# Lecture Notes: Designing a Helical Binder for a Transposase Surface

The surface covered by this binder is a mostly hydrophobic, aromatic-rich patch formed by strands and loops. It belongs to the target, the MULE transposase domain-containing protein from Macrosiphini. The binder is a 91-residue helical minibinder. Every gain, loss or tie described here, like every structure, was computed rather than measured.

Target sequence: MYPWSTAEKIMRYARKISLPELPNSLEALALLFDNGELNRFACAQTTFYRGCVQDDQGHYNIIFGCPELIQSVVEAEVDELHVDGTFKVVPTGINAKQLLVLHCMIQNYSIPVCYVLMQSKRRPSYECVIRYIRQNMLQNLNITRIITDYESALKDTLLSHFPQARAVGCWFHHNQASLKYIYL

Starting binder sequence: GVEEVLDELSEILKNGESAEDYMKIAASGLLYIIKYHPEGDEKAFEIGVQIIKKFFPDYVNKERYEKALKEKDAKAFLNMLFLIMLYFMNQ

In silico complex, binder last:
Amino acid sequence: MYPWSTAEKIMRYARKISLPELPNSLEALALLFDNGELNRFACAQTTFYRGCVQDDQGHYNIIFGCPELIQSVVEAEVDELHVDGTFKVVPTGINAKQLLVLHCMIQNYSIPVCYVLMQSKRRPSYECVIRYIRQNMLQNLNITRIITDYESALKDTLLSHFPQARAVGCWFHHNQASLKYIYL
Amino acid sequence: GVEEVLDELSEILKNGESAEDYMKIAASGLLYIIKYHPEGDEKAFEIGVQIIKKFFPDYVNKERYEKALKEKDAKAFLNMLFLIMLYFMNQ
Repeated sequence: MYPWSTAEKIMRYARKISLPELPNSLEALALLFDNGELNRFACAQTTFYRGCVQDDQGHYNIIFGCPELIQSVVEAEVDELHVDGTFKVVPTGINAKQLLVLHCMIQNYSIPVCYVLMQSKRRPSYECVIRYIRQNMLQNLNITRIITDYESALKDTLLSHFPQARAVGCWFHHNQASLKYIYL
Repeated sequence: GVEEVLDELSEILKNGESAEDYMKIAASGLLYIIKYHPEGDEKAFEIGVQIIKKFFPDYVNKERYEKALKEKDAKAFLNMLFLIMLYFMNQ
């Protein structure tokens, strides 16, 4: 039996602490800093910034996440992970490729537990990032199902670091891709 | 130099001031602060801090900014820049 009250508590908590409400202006964002609503990113004992890992190619990856949210997800025994990359950024003077977001899935809702600003979308970066996350953030989850896009480097890396997991939800998302190829 | 980098970032805004352009500038600040923490690149720290001052002055909890600057609190600046980046990403 799936505990609705536990899932609802986690989703309310995740909405409250994982991202600030999106203010309409930079002044409103500054007020979030002023009134202490962002203090939960500091988590009294820790910060939202978790660490920086550099891959063998010299590319940096900056990792963020809230330990209290992750602990709540662990206590709910979440076993399904969704990983997605959201944008590319290539400004002069830096090389930032994407923001990677790891979601813990509960009752078809995705709870963002980890954000990574990545300089590279290549396997060495995925390896060092996923290793760090598995060892330092999600070590207490027993992930048995992973939903991700068809990018081989990311998928292979996730499955290698979560050895009890298999790619799922891919039949729905994967079937849409397969139907794309088969539909002709 | 610091001014040279800031001028280059200002060129991103020359043809408009889209949310994507500001997101790129905030992401640049994040990566410059990372060269200071943990690598100790003091010039990169100055660039990252000046990116906030030049492009995002309306984030002004001035007291929090000045405290982080006095303490060279790289983690505080990473939090600030990340939230700025997320704000513009969701515009």

On the target, strand residues Ile62, Phe64, Leu99, Tyr115 and Leu117 formed the hydrophobic core of the site. Loop residues Tyr49, Phe87, Thr92 and Ile94 lay around it. The starting binder met this surface mainly with helices 2 and 5. Its Leu30, Leu31 and Ile34 came from helix 2, and its Phe82, Met85 and Met89 from helix 5. Binder Asn79 added a hydrogen bond to the backbone of target Tyr49.

Each mutant below was compared with the template, meaning the best design so far.

## 1. Serine 28 to alanine, isoleucine 84 to proline

As a result of serine 28 to alanine and isoleucine 84 to proline, predicted affinity decreased sharply, and the template stayed as it was. In the template, binder Ser28 on helix 2 only grazed target Ile94, and binder Ile84 on helix 5 had no steady target contact. The mutant's modelled pose was too uncertain to read. Proline often disrupts helices, so Pro84 may have disturbed helix 5, but this pair could not separate the two substitutions.

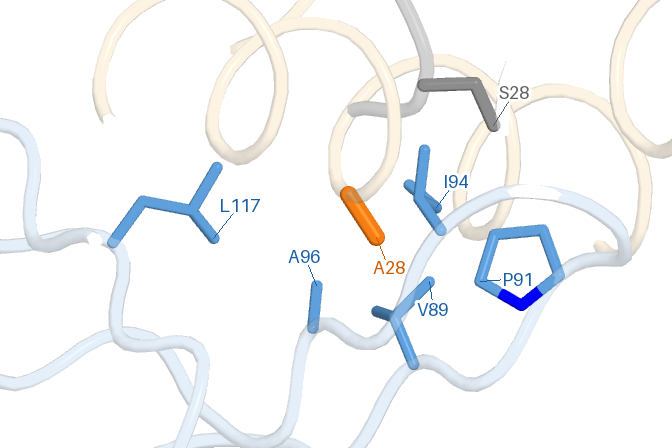
Serine 28 to alanine, laid onto the earlier design's pose, with target Val89, Pro91, Ile94, Ala96 and Leu117; old side chain gray, new one orange, target residues blue. Each close-up shows one of several predicted models, with close polar atoms joined by dashes; the description keeps to bonds found in a majority of the models.

## 2. Serine 28 to tryptophan, aspartate 58 to isoleucine

Think of serine 28 to tryptophan with aspartate 58 to isoleucine as a predicted downgrade to binding, and a large one. The template was kept. Binder Ser28 had touched target Ile94 only lightly, while binder Asp58, in a loop, had no steady target contact. No reliable interface was predicted for the mutant. Tryptophan is far larger than serine and may not have fitted at position 28, though the loop substitution could also have contributed.

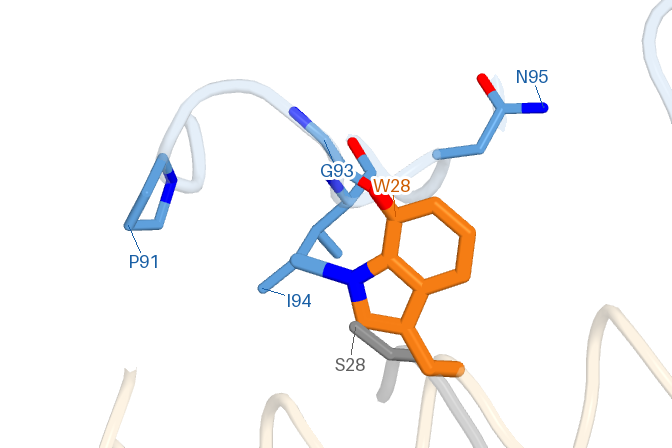
Serine 28 to tryptophan, with target Pro91, Gly93, Ile94 and Asn95.

## 3. Arginine 64 to leucine

The arginine 64 to leucine form of the binder was predicted to grip the target more tightly, and it became the new template. Arg64, on binder helix 4, had made no steady contact with the target. Leu64 packed on target Gln45 as the whole pose shifted. Exchanging a charged side chain for a nonpolar one may have suited this edge of the interface, although one new contact is thin evidence.

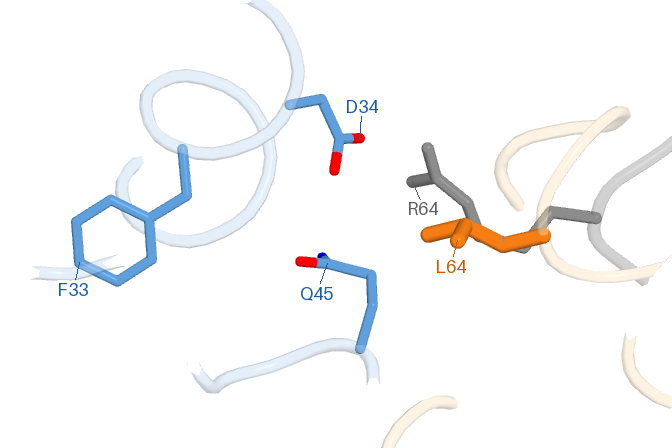
Arginine 64 to leucine, with target Phe33, Asp34 and Gln45.

## 4. Methionine 85 to phenylalanine

Swap in methionine 85 to phenylalanine and the binder ended up, by prediction, much weaker. The template did not change. Met85, on binder helix 5, had packed against target Phe87, Leu99 and Leu117, right in the hydrophobic core. With phenylalanine there, the model gave no dependable pose. Both side chains are hydrophobic, so the likelier problem was shape: phenylalanine's rigid ring adapts less easily than methionine's flexible chain.

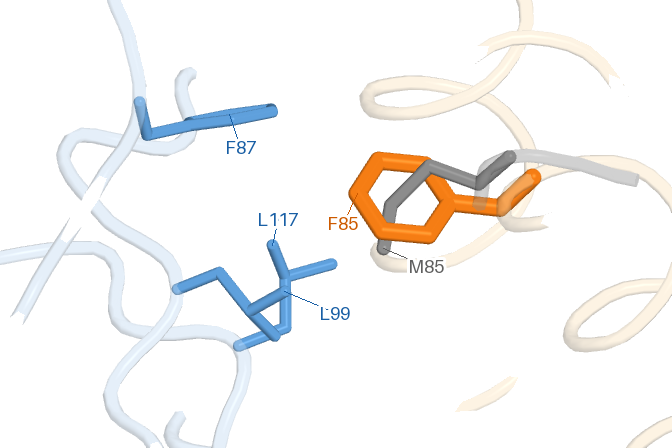
Methionine 85 to phenylalanine, laid onto the earlier design's pose, with target Phe87, Leu99 and Leu117.

## 5. Alanine 19 to aspartate, asparagine 61 to serine, lysine 75 to alanine

For alanine 19 to aspartate, asparagine 61 to serine and lysine 75 to alanine together, the predicted binding outlook was strongly negative, so the template was retained. Binder Lys75, on helix 5, had packed on target Tyr49. Binder Asn61, in a loop, had brushed target Met1 and Trp4, and binder Ala19 on helix 2 had no steady contact. The mutant's interface could not be predicted with confidence. Shortening Lys75 may have cost packing on Tyr49, but the blame cannot be divided among the three.

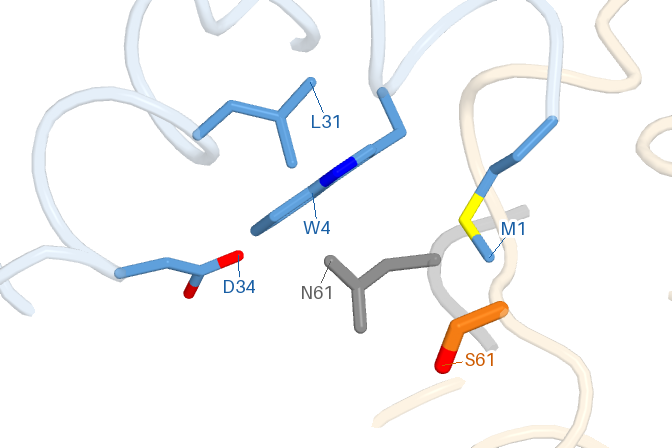
Asparagine 61 to serine, laid onto the earlier design's pose, with target Met1, Trp4, Leu31 and Asp34.

## 6. Serine 28 to arginine

Computationally, the binder carrying serine 28 to arginine bound far less favorably than the template, which was kept. In this template, binder Ser28 had hydrogen-bonded to target Thr92. The substitution left no trustworthy pose. Arginine is long and charged, and its bulk was probably poorly suited to a place where a small serine had sat close to the target.

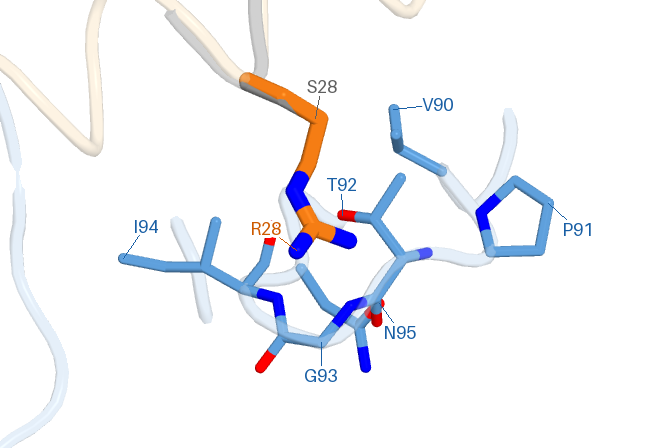
Serine 28 to arginine, laid onto the earlier design's pose, with target Val90, Pro91, Thr92, Gly93, Ile94 and Asn95.

## 7. Leucine 83 to glutamate

As a result of leucine 83 to glutamate, predicted affinity decreased, and the template stood. Binder Leu83, on helix 5, had only skimmed target Ala44, and Glu83 had no steady contact at all. The pose also shifted. Binder Ile12 lost its packing on target Thr92, Lys24 lost its packing on Val90, and Ser28 lost its hydrogen bond to Thr92. A negative charge in place of a nonpolar side chain may have disfavored the earlier pose.

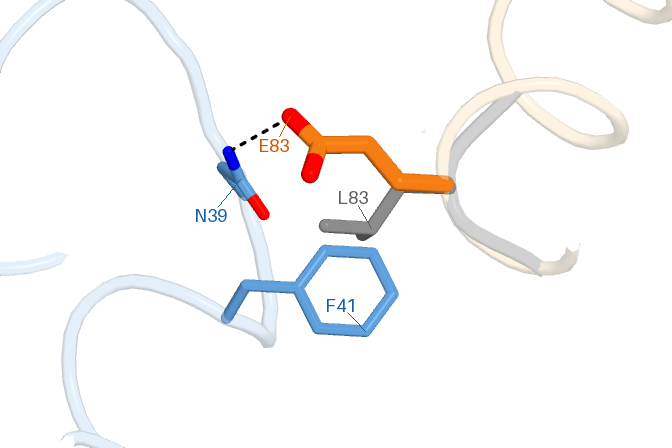
Leucine 83 to glutamate, the old binder laid onto the new pose, with target Asn39 and Phe41.

## 8. Glutamate 8 to aspartate, phenylalanine 82 to isoleucine

Think of glutamate 8 to aspartate with phenylalanine 82 to isoleucine as a steep predicted downgrade to binding. It was not carried forward. Binder Phe82, on helix 5, had packed on target Phe48, Phe64, Leu99 and Tyr115, whereas binder Glu8, on helix 1, had barely met Gly93. The mutant had no confidently modelled interface. Losing an aromatic ring among aromatic neighbors is the more plausible cause, but the pair was never separated.

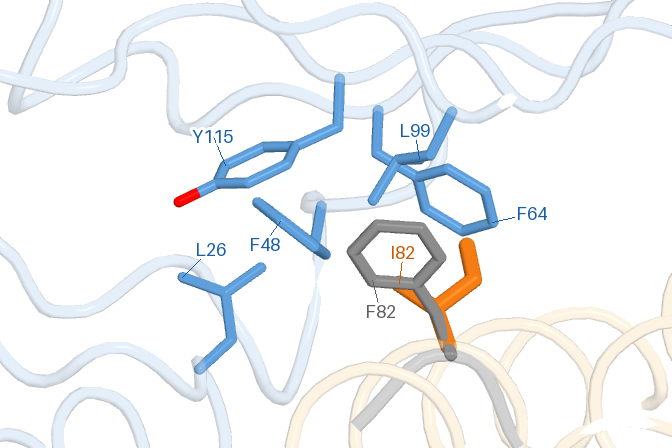
Phenylalanine 82 to isoleucine, laid onto the earlier design's pose, with target Leu26, Phe48, Phe64, Leu99 and Tyr115.

## 9. Isoleucine 34 to alanine, proline 38 to lysine, lysine 75 to glutamate

The isoleucine 34 to alanine, proline 38 to lysine and lysine 75 to glutamate form of the binder was predicted to grip the target more tightly, and it became the new template. On helix 2, binder Ile34 had packed on target Tyr49, Cys52, Tyr60 and Ile62; Ala34 kept only Ile62. Pro38 had lacked a steady contact, but Lys38 packed on Cys52 and Tyr60. On helix 5, Glu75 still packed on Tyr49. The pose shifted, and binder Leu30 gained packing on target Phe64. Lysine's long chain may have taken over part of the surface given up by isoleucine, though the gain belongs to the trio.

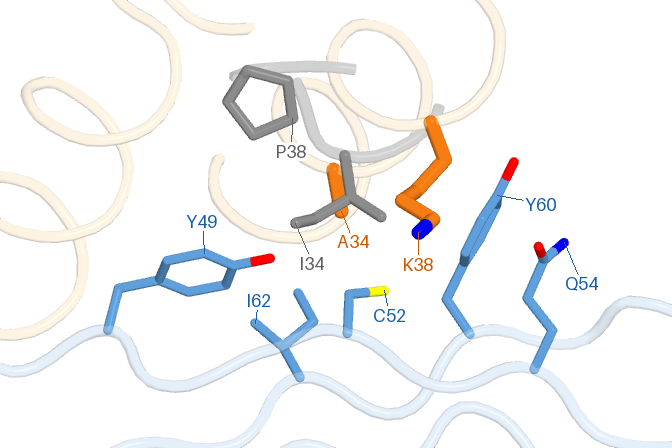
Isoleucine 34 to alanine and proline 38 to lysine, with target Tyr49, Cys52, Gln54, Tyr60 and Ile62.

## 10. Lysine 24 to serine, serine 28 to alanine

Swap in lysine 24 to serine and serine 28 to alanine and the binder ended up, by prediction, stronger. This mutant became the new template. Both positions are on helix 2. Binder Ser24 still packed on target Val90, as Lys24 had, and Ala28 still lightly touched Ile94. After a shift in pose, binder Glu20 packed on target Lys88 and Ala27 on Phe87, while Lys35 let go of Ile94. Opposite charges may have favored the Glu20 contact. Alanine 28 had appeared earlier in a failing pair, so its partner there, Pro84, now looks the likelier culprit.

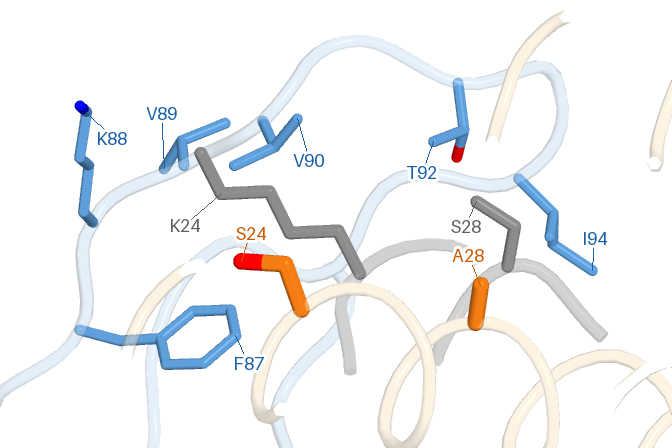
Lysine 24 to serine and serine 28 to alanine, with target Phe87, Lys88, Val89, Val90, Thr92 and Ile94.

## 11. Leucine 30 to glycine, tyrosine 32 to serine, asparagine 90 to serine

For leucine 30 to glycine, tyrosine 32 to serine and asparagine 90 to serine, the predicted binding outlook was strongly negative, and the template remained. On helix 2, binder Leu30 had packed on target Phe64 and Leu117, and Tyr32 on Ile94. On helix 5, Asn90 had packed on target Leu184 and hydrogen-bonded to its backbone. The mutant yielded no credible pose. All three replacements were smaller, which probably removed useful packing, but their shares are unknown.

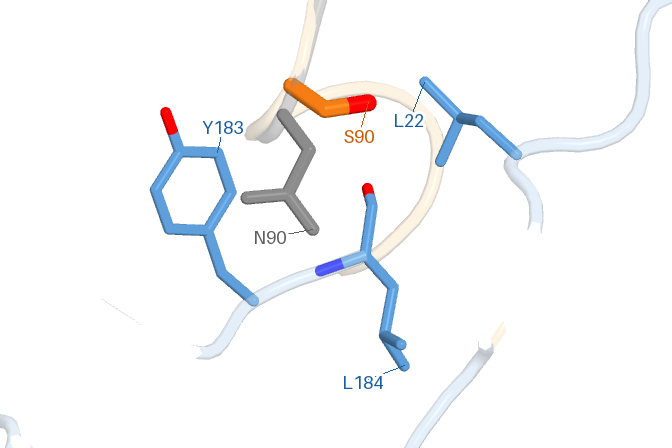
Asparagine 90 to serine, laid onto the earlier design's pose, with target Leu22, Tyr183 and Leu184.

## 12. Glutamate 39 to lysine, methionine 85 to phenylalanine

Computationally, the binder carrying glutamate 39 to lysine and methionine 85 to phenylalanine bound unfavorably compared with the template, which was kept. Binder Glu39, on helix 2, had packed on and hydrogen-bonded to target Tyr60; Lys39 only grazed Tyr60 and Gln54. Phe85 still packed on target Leu99, as Met85 had. The pose moved, costing binder Glu20 its contact with Lys88, Ala27 its contact with Phe87, and Leu30 its contact with Phe64. The weakened hold on Tyr60 may have mattered, alongside a phenylalanine that had already fared poorly alone.

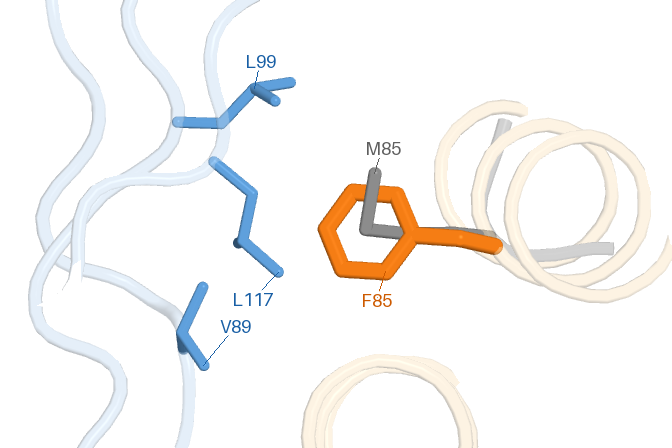
Methionine 85 to phenylalanine, with target Val89, Leu99 and Leu117.

## 13. Tyrosine 59 to tryptophan, leucine 64 to phenylalanine

As a result of tyrosine 59 to tryptophan and leucine 64 to phenylalanine, predicted affinity decreased sharply, leaving the template in place. Neither binder residue had a steady target contact beforehand. Trp59, in a loop, gained none, and Phe64, on helix 4, merely brushed Gln45. The shifted pose lost binder Leu9 on target Thr92, Glu20 on Lys88 and Ala27 on Phe87. It also gained contacts, including Ser24 on Pro91 and Ala28 on Ile94, so the contacts do not fully explain so large a drop.

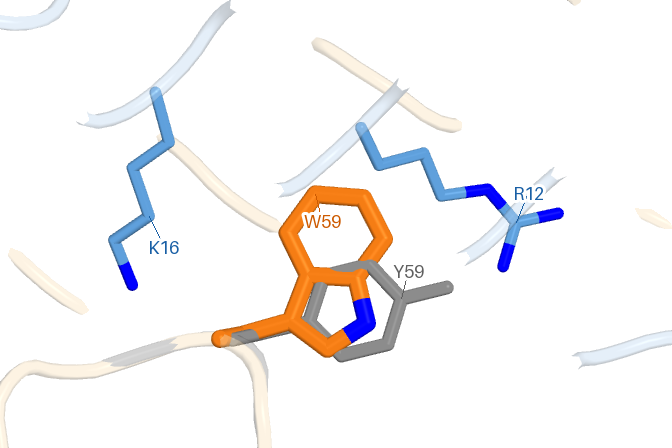
Tyrosine 59 to tryptophan, the old binder laid onto the new pose, with target Arg12 and Lys16.

## 14. Glutamate 39 to lysine, glutamate 75 to alanine

Think of glutamate 39 to lysine with glutamate 75 to alanine as a predicted downgrade to binding; the template was unchanged. Binder Lys39 again lost the hydrogen bond and firm packing on target Tyr60, while Ala75 still packed on Tyr49. Binder Glu20 and Ala27 also lost their contacts with target Lys88 and Phe87. The lost hold on Tyr60 is a reasonable suspect, since the Tyr49 contact survived, but neither substitution was tested alone.

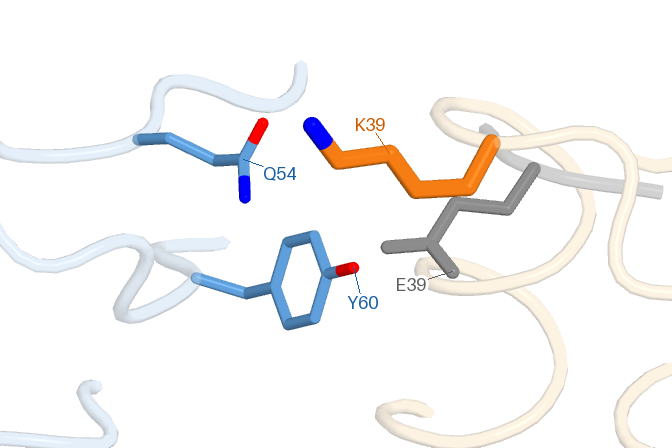
Glutamate 39 to lysine, with target Gln54 and Tyr60.

## 15. Lysine 38 to proline, asparagine 61 to serine, isoleucine 84 to proline

The lysine 38 to proline, asparagine 61 to serine and isoleucine 84 to proline form of the binder was predicted to grip the target much less tightly, and the template was kept. Pro38 lost the packing of binder Lys38 on target Cys52 and Tyr60. Ser61 barely reached Asp34, and Pro84 packed on Phe33. Elsewhere, binder Leu9, Glu20 and Leu31 lost contacts with target Thr92, Lys88 and Leu117. Two prolines placed in helices may have been disruptive, though their effects cannot be told apart.

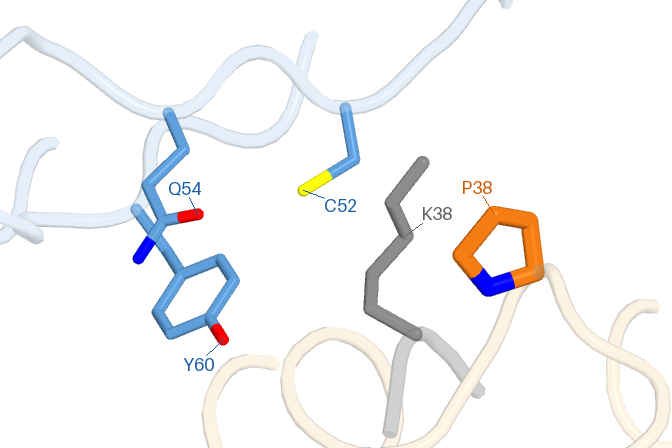
Lysine 38 to proline, with target Cys52, Gln54 and Tyr60.

## What this target wants from a binder

The best design overall was the mutant from section 10. It carried leucine 64, alanine 34, lysine 38, glutamate 75, serine 24 and alanine 28, and was predicted to bind far better than the starting design.

Final binder sequence: GVEEVLDELSEILKNGESAEDYMSIAAAGLLYIAKYHKEGDEKAFEIGVQIIKKFFPDYVNKELYEKALKEKDAEAFLNMLFLIMLYFMNQ

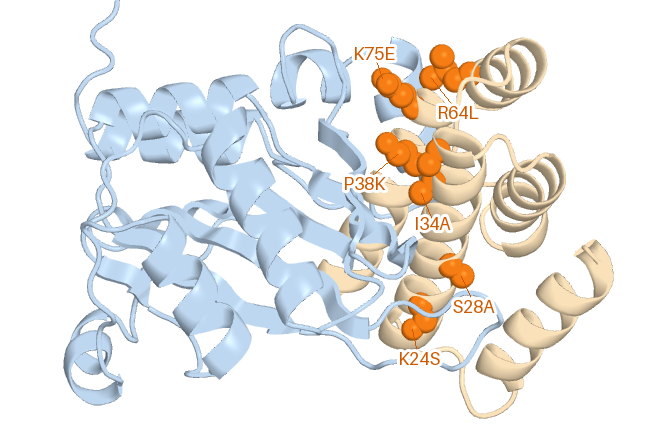
The whole final complex, target pale blue and binder pale orange, with the side chains that differ from the start as orange spheres.

The predictions favor a hydrophobic core on the binder: Leu30 and Leu31 from helix 2, with Phe82, Met85 and Met89 from helix 5, against target Ile62, Phe64, Leu99, Tyr115 and Leu117. Position 85 favors flexible methionine, since phenylalanine did poorly both alone and in a pair. Phenylalanine 82 looks worth keeping, although its isoleucine replacement was tested only alongside another substitution.

Position 28 favors a small residue. Arginine failed there alone and tryptophan failed in a pair, while alanine was accepted with serine 24. Near target Tyr60, lysine 38 and glutamate 39 appear useful; both mutants with lysine 39 were predicted to be weaker, each with a partner change. At position 75, glutamate was accepted as part of a trio, and its contact with target Tyr49 persisted even with alanine. Asparagine 79 and asparagine 90 add hydrogen bonds to the target's backbone.

At the edges, leucine was favored over arginine at position 64 and over glutamate at position 83, each in a single-substitution test. Proline within the helices is best avoided: proline 84 appeared in two strongly weakened mutants, though never alone. Positions without direct contacts still deserve care, because several losses came with a shift of the whole pose.